Q: The target is a major capsid protein, or possibly one domain of it, and the binder is a 63-residue minibinder with three helices.

Target sequence: MHVVLRPSPSRIHRYRVTLPGKRQIDFGSTLSEAYVDHKDPVRMRMELHVRGAVIPESVRNEMDPHEIHREMLSVDRSVKYDWESELSADYWDRWLLQSYPTVEQAKLYMTMRKGILFMPFEDGFFYCDRLY

Starting binder: MIEELVEQIVDLWAEMVNLDGVEQIKKDFVEEAKKDKEITEKKLKKALKEKKKIVKAWKKKNQ

Predicted complex (target, then binder):
């Protein structure tokens, strides 16, 4: 699936993603830090837990930050939010902002694991829905 | 091979975006791809093919 990612025009959201069929989703809070900002796997696990992440006991008890990062990638369900549908803002927050310590690594992950293809965004005119 | 496909995808990404620590990013994602059964050679080949098309179209438009 091809998407365009840009800064959100909304002051309270970080990003806007444009999906095929020109659907637009604003996501990410400008009022708090995400994993891409603080880069702390322990904090990321705790904040996702607060968001209802279904975390296996072994992953909840993991103490090695590197293993926490890796193991949390398999945590793909929440009892509260939809992390499965690309039509959900919570999907983009979970996978772009809360999966890796940088946005560019998260993009790579989403490309390899989820088949999301990020088109280049540039100032001026841009056509994402024609590239297939 | 999974390793080669991952490295090629990272290199293609780096053509469009300035990436810090490209070699470490390759190592980390190769390790992840080997461990994740949902990341397959077939999926990686498809992602690589589609990314090549995107990069080619982007370069043509910007020349």
């Amino acid at each position: 699936m091809h998407v365009v990612l840009r800064p959100s025009p909304s002051r309270i959201h970080r990003y806007r993603v444009t999906l095929p069929g020109k659907r637009q989703i604003d996501f990410g809070s400008t009022l708090s830090e995400a994993y891409v900002d603080h880069k702390d796997p322990v904090r990321m696990r705790m904040e996702l837990h607060v968001r209802g992440a279904v975390i296996p006991e072994s992953v909840r008890n993991e103490m090695d930050p590197h293993e926490i990062h890796r193991e949390m990638l398999s945590v793909d369900r929440s009892v509260k939010y939809d992390w499965e549908s690309e039509l959900s803002a919570d999907y983009w927050d979970r996978w772009l902002l809360q999966s890796y310590p940088t946005v560019e690594q998260a993009k790579l992950y989403m490309t390899m694991r989820k088949g999301i293809l990020f088109m280049p965004f540039e100032d001026g005119f841009f056509y994402c829905d024609r590239l297939y | 091979m999974i390793e080669e496909l991952v490295e090629q995808i990272v290199d293609l990404w780096a053509e469009m975006v300035n990436l810090d620590g490209v070699e470490q990013i390759k190592k980390d994602f190769v390790e992840e791809a080997k461990k994740d059964k949902e990341i397959t050679e077939k999926k990686l080949k498809k992602a690589l093919k589609e990314k090549k098309k995107i990069v080619k179209a982007w370069k043509k438009k910007n020349q």

What is the site like?

A: Target L108, Y109 and M112 form a hydrophobic helical surface bordered by charged E104, K107 and R113. Target L117 through P120 add a nonpolar stretch of strand and loop. Every structure and binding effect here comes from computation, not experiment.

Q: Binder loop residue D36 forms a salt bridge with target R113, and E38 rests against the same arginine. Does a D36A, E38Y variant bind more poorly, as my colleague thinks?

A: Yes, it is predicted to, so the starting design is still the current lead. No reliable pose emerges. Removing two acids beside an arginine plausibly costs attraction, though neither mutation is isolated.

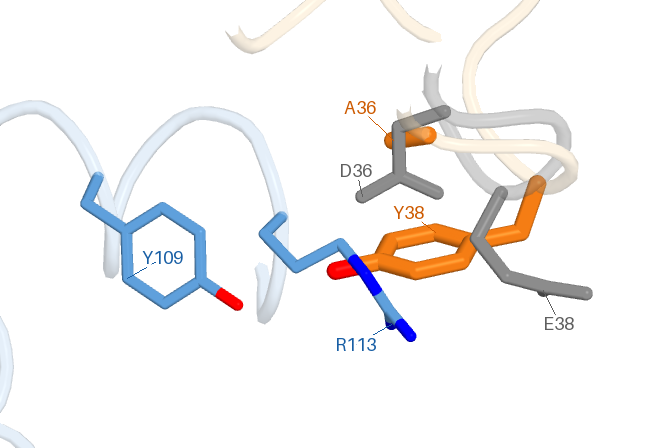
D36A and E38Y overlaid on the lead's pose, with old side chains gray, new ones orange, and target Y109 and R113 blue. Each close-up shows one of several predicted models, with close polar atoms joined by dashes; the text counts only contacts that most of the models share.

Q: Binder I39, in that loop, also touches target R113. True or false: the I39T variant and the current lead bind about equally?

A: False; predicted binding is worse, and the variant's placement is uncertain. The smaller, polar threonine may cover the arginine's aliphatic stem less well.

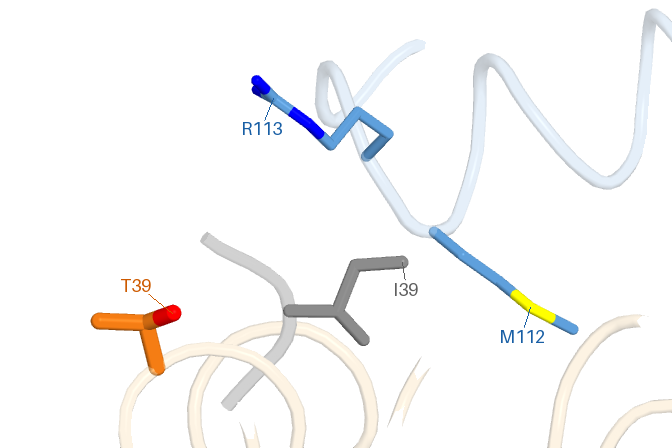
I39T overlaid on the lead's pose, with target M112 and R113.

Q: Binder N62, at the end of helix 3, has no stable target contact. Would N62Y make a poorer binder?

A: Yes, the prediction is a poorer one. With no dependable pose and no original contact to lose, the contacts do not explain why.

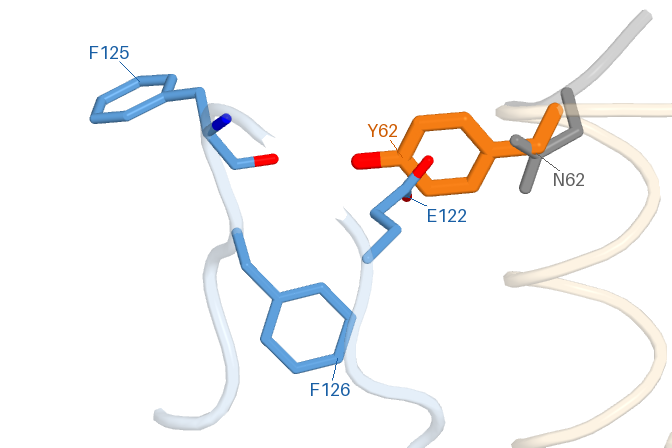
N62Y overlaid on the lead's pose, with target E122, F125 and F126.

Q: Binder V10 in helix 1 meets target L108, and binder L44 in helix 3 meets target M112. What would happen with V10L and L44F?

A: Binding is expected to weaken, and no clear pose emerges. Both mutations stay hydrophobic but add bulk, so either may crowd the interface.

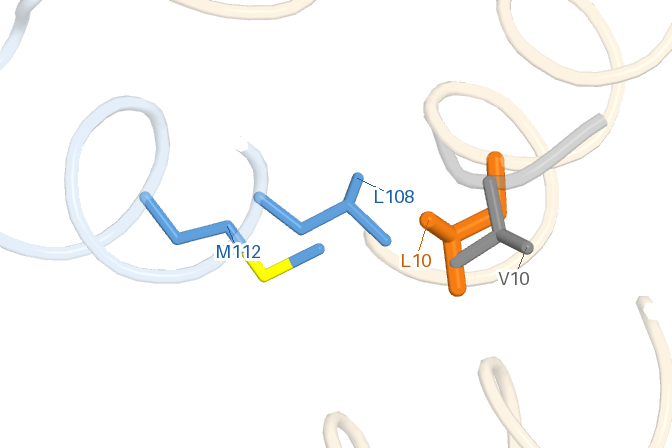
V10L overlaid on the lead's pose, with target L108 and M112.

Q: Binder F29 in helix 2 nestles among target Y100, Q105, L108, Y109 and M112. Binder I54 in helix 3 lies against target H2, L117 and M119. Which binds more tightly, an F29Q, I54H variant or the current lead?

A: The lead, by prediction. The variant cannot be placed reliably. Putting polar groups on both largely nonpolar patches probably hurts, but each mutation's share is unknown.

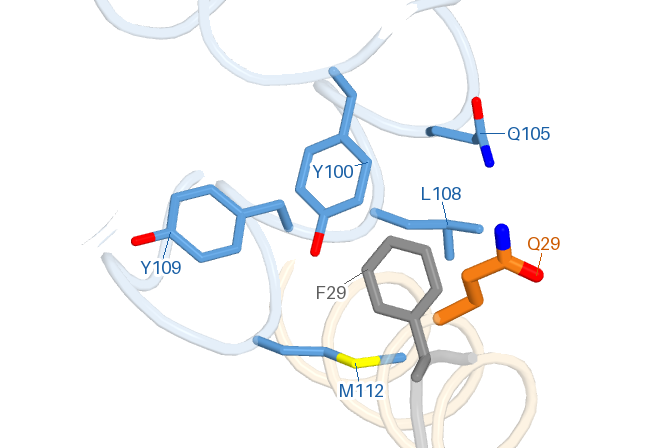
F29Q overlaid on the lead's pose, with target Y100, Q105, L108, Y109 and M112.

Q: Binder K53 and K61, in helix 3, make no lasting target contact. True or false: a K53A, K61R variant binds about as well as the current lead?

A: False; it is predicted to bind far better, and both mutations carry forward. Neither new residue holds a steady contact, so contacts leave the gain unexplained. Alanine might stabilize the helix, but that is conjecture.

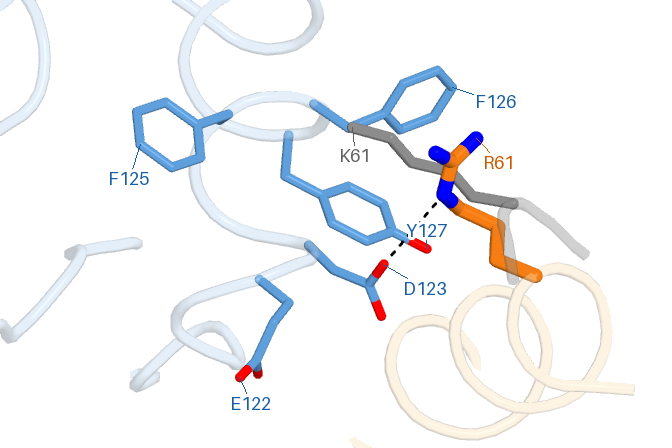
K61R with target E122, D123, F125, F126 and Y127.

Q: In this lead, W58 in helix 3 sits against target P120. My colleague expects W58F to bind more poorly. Do you agree?

A: No, modelled binding is stronger, and W58F joins the lead. Binder F58 touches target P120 and C128, while binder M16 loses its contact with that proline. The smaller ring may fit this target loop more comfortably.

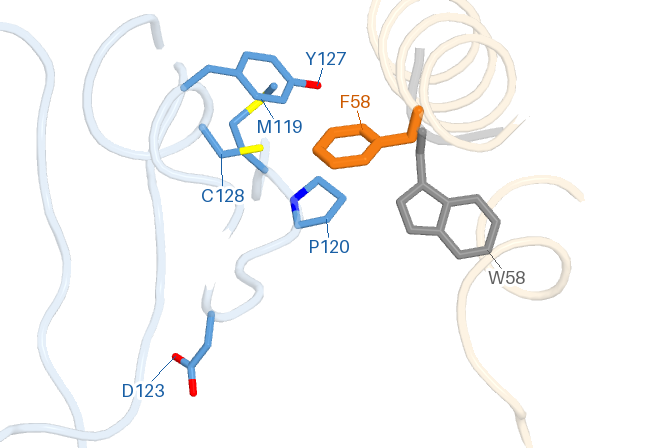
W58F with target M119, P120, D123, Y127 and C128.

Q: Binder W13 in helix 1 hydrogen-bonds to target E104 and touches target K107, L108 and T111, while F58 has those loop contacts. Is it true that W13L with F58T leaves binding about equal?

A: No, computed binding is far worse, with no trustworthy pose. Leucine cannot make that hydrogen bond, and threonine offers the proline no ring; either loss could matter.

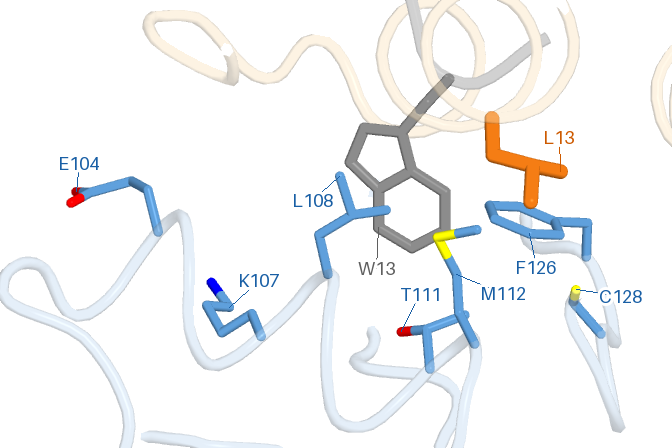
W13L with target E104, K107, L108, T111, M112, F126 and C128.

Q: Binder E38 leans on target R113, and binder F58 on target P120 and C128. Suppose E38W and F58R were present. Would the binder be poorer?

A: Yes, far poorer in the prediction, and its position is unresolved. Arginine may suit the nonpolar contact badly, and tryptophan replaces an acid near a positive charge, but the effects cannot be separated.

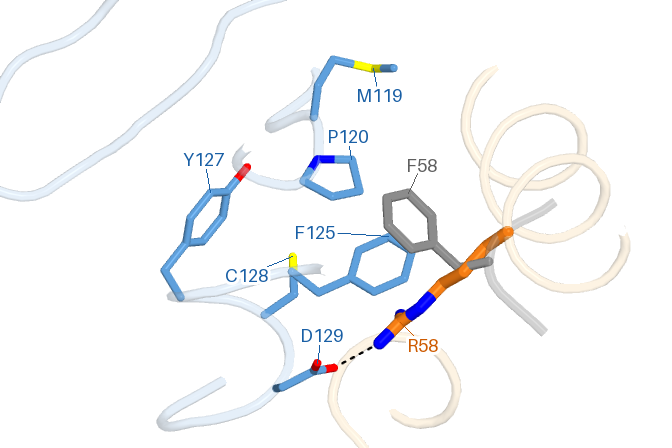
F58R with target M119, P120, F125, Y127, C128 and D129.

Q: Binder A47 in helix 3 only grazes target T111 and L117. What would A47G do together with E38D, which shortens the acid touching target R113?

A: Predicted binding falls sharply, and no convincing pose appears. Glycine may destabilize the helix, although the shorter acid could also contribute.

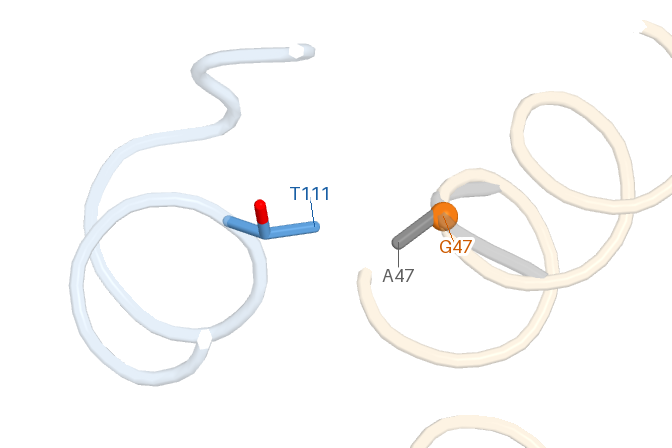
A47G overlaid on the lead's pose, with target T111.

Q: Binder V10 now just brushes target L108. Which binds more tightly, the V10W variant or the current lead?

A: The lead, by a wide predicted margin. The variant has no settled pose. As the variant containing V10L also loses, room at this position may be limited.

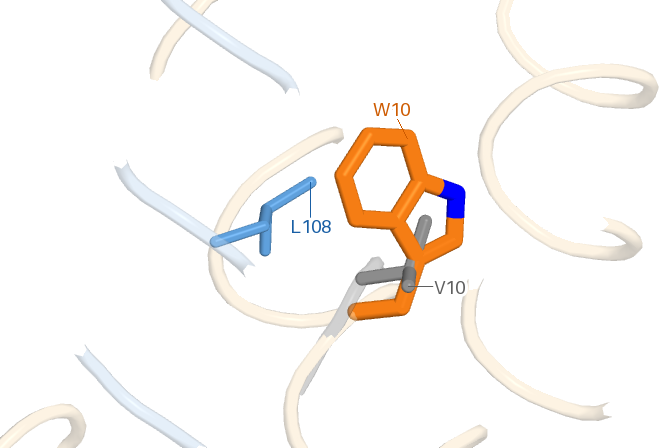
V10W overlaid on the lead's pose, with target L108.

Q: Binder W13 still hydrogen-bonds to target E104 and meets target K107, L108 and T111; binder E32 in helix 2 touches target L73. Does W13H with E32W bind more poorly, as my colleague suspects?

A: No, it is predicted to bind far more strongly and becomes the current lead. Binder H13 keeps the hydrogen bond and the contacts with target K107 and L108, while binder W32 spans target L73, Y109, M112 and R113. Binder I9, V10 and I25 gain contacts with target M112, L108 and Q105, respectively. Binder K35 loses a hydrogen bond to the backbone of target R70, and binder R61 leaves target F125. Broader nonpolar coverage or closer seating of helix 1 may help; neither mutation can take sole credit.

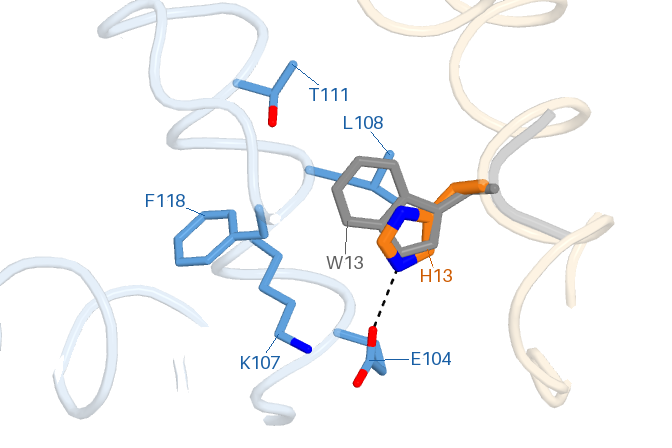
W13H with target E104, K107, L108, T111 and F118.

Q: Binder F29 remains among target Y100, Q105, L108, Y109 and M112. True or false: the F29M variant binds about as well as the current lead?

A: False; modelled binding is far worse, without a reliable pose. Methionine is hydrophobic too, so this pocket probably favors a rigid aromatic ring, which also fits the loss with the variant containing F29Q.

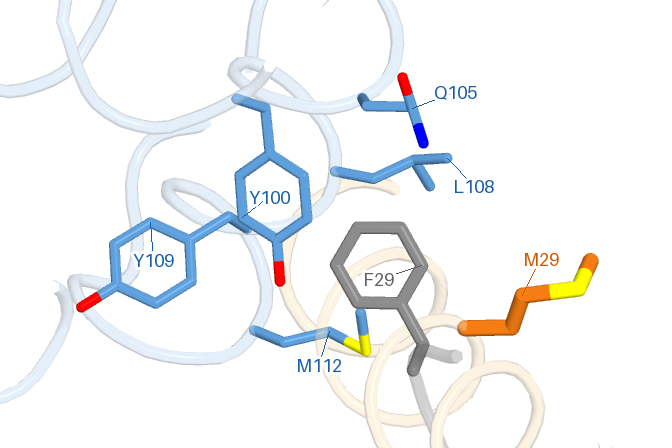
F29M overlaid on the lead's pose, with target Y100, Q105, L108, Y109 and M112.

Q: Binder E38 now both touches and forms a salt bridge with target R113, and binder R61 lies against target Y127. Would E38D with R61K make a poorer binder?

A: Yes, a poorer one is predicted. Binder D38 keeps both interactions, but K61 hardly reaches the tyrosine. Binder F29 and W32 gain contact with target H66, and binder K35 moves away from the like charge of target R70, evidently without compensating. Losing arginine's flat group against the ring is a plausible, unisolated cause.

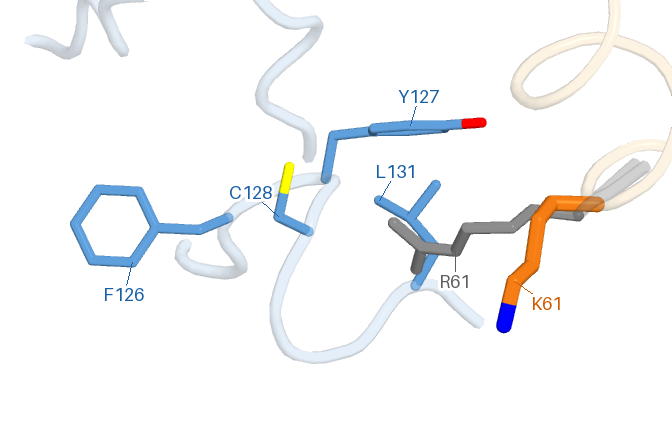
R61K with target F126, Y127, C128 and L131.

Q: Binder K51 in helix 3 makes only glancing contact with target L117. What would happen with K51L?

A: Computed binding weakens. Yet binder L51 settles against target L117, binder F29 and W32 reach target H66, and binder K35 trades its closeness to target R70 for a salt bridge with target E67. These favorable-looking contacts do not explain the loss.

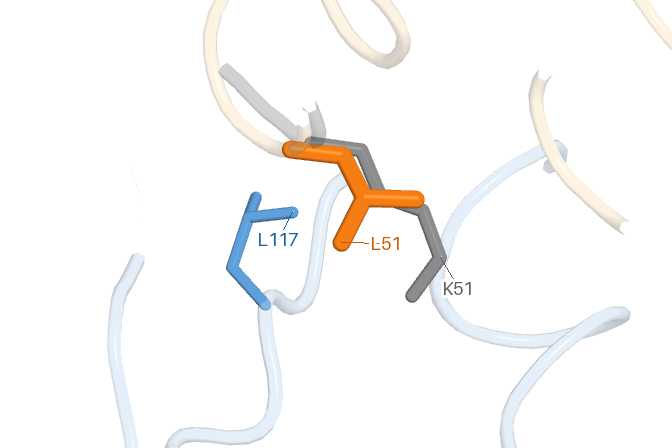
K51L with target L117.

Q: Binder W32 covers target L73, Y109, M112 and R113, and binder E38 pairs with that arginine. Which binds more tightly, a W32V, E38D variant or the current lead?

A: Neither; they look equivalent in the prediction, so the lead stays. Binder V32 touches only target L73 and Y109. Binder D38 keeps its salt bridge and packing, and binder K43 no longer sits close to target R113. A smaller hydrophobic residue may therefore suffice at position 32, at least alongside D38.

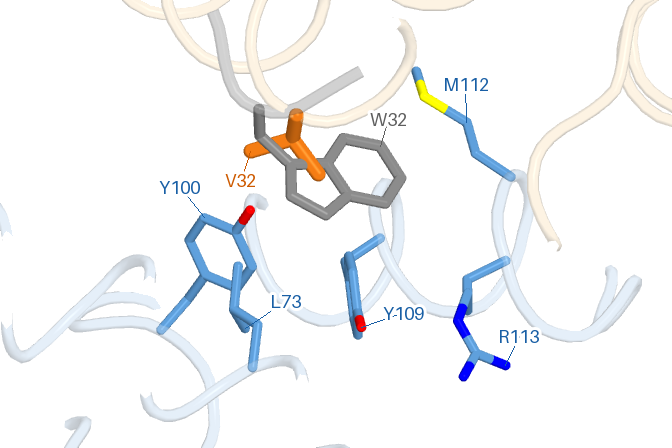
W32V with target L73, Y100, Y109, M112 and R113.

Q: Which design is best overall?

A: The one carrying W13H, E32W, K53A, W58F and K61R. It is predicted to bind far better than the start, with a confidently modelled interface.

Its sequence: MIEELVEQIVDLHAEMVNLDGVEQIKKDFVEWAKKDKEITEKKLKKALKEKKAIVKAFKKRNQ

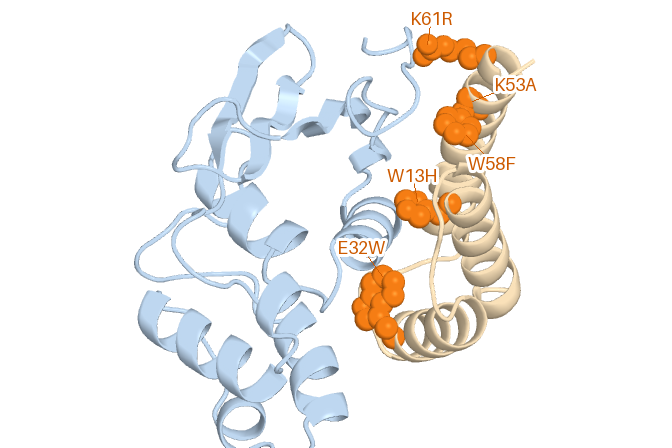
The final complex, with the target pale blue, the binder pale orange, and side chains that differ from the start as orange spheres.

Q: What does this target want from a binder?

A: The predictions favor nonpolar coverage of target L108, Y109 and M112, centered on phenylalanine at binder position 29. Around it sit the binder's aliphatic V6, I9, V10 and L44 and a hydrophobic residue at 32. At the other patch, they favor binder I54 against target L117 and M119, and phenylalanine over tryptophan at 58 against target P120.

At the edges, the favored design has histidine at 13 hydrogen-bonding to target E104, acids at 36 and 38 with isoleucine at 39 around target R113, and arginine at 61 beside target Y127. Many of these preferences rest on paired mutations and are less certain.

Single mutations in the binder argue against methionine at 29, tryptophan at 10, threonine at 39, leucine at 51 and tyrosine at 62. Paired ones caution against stripping the loop's acids, polar residues at 29, 54 or 58, and glycine in helix 3. Extra contacts alone do not guarantee better predicted binding.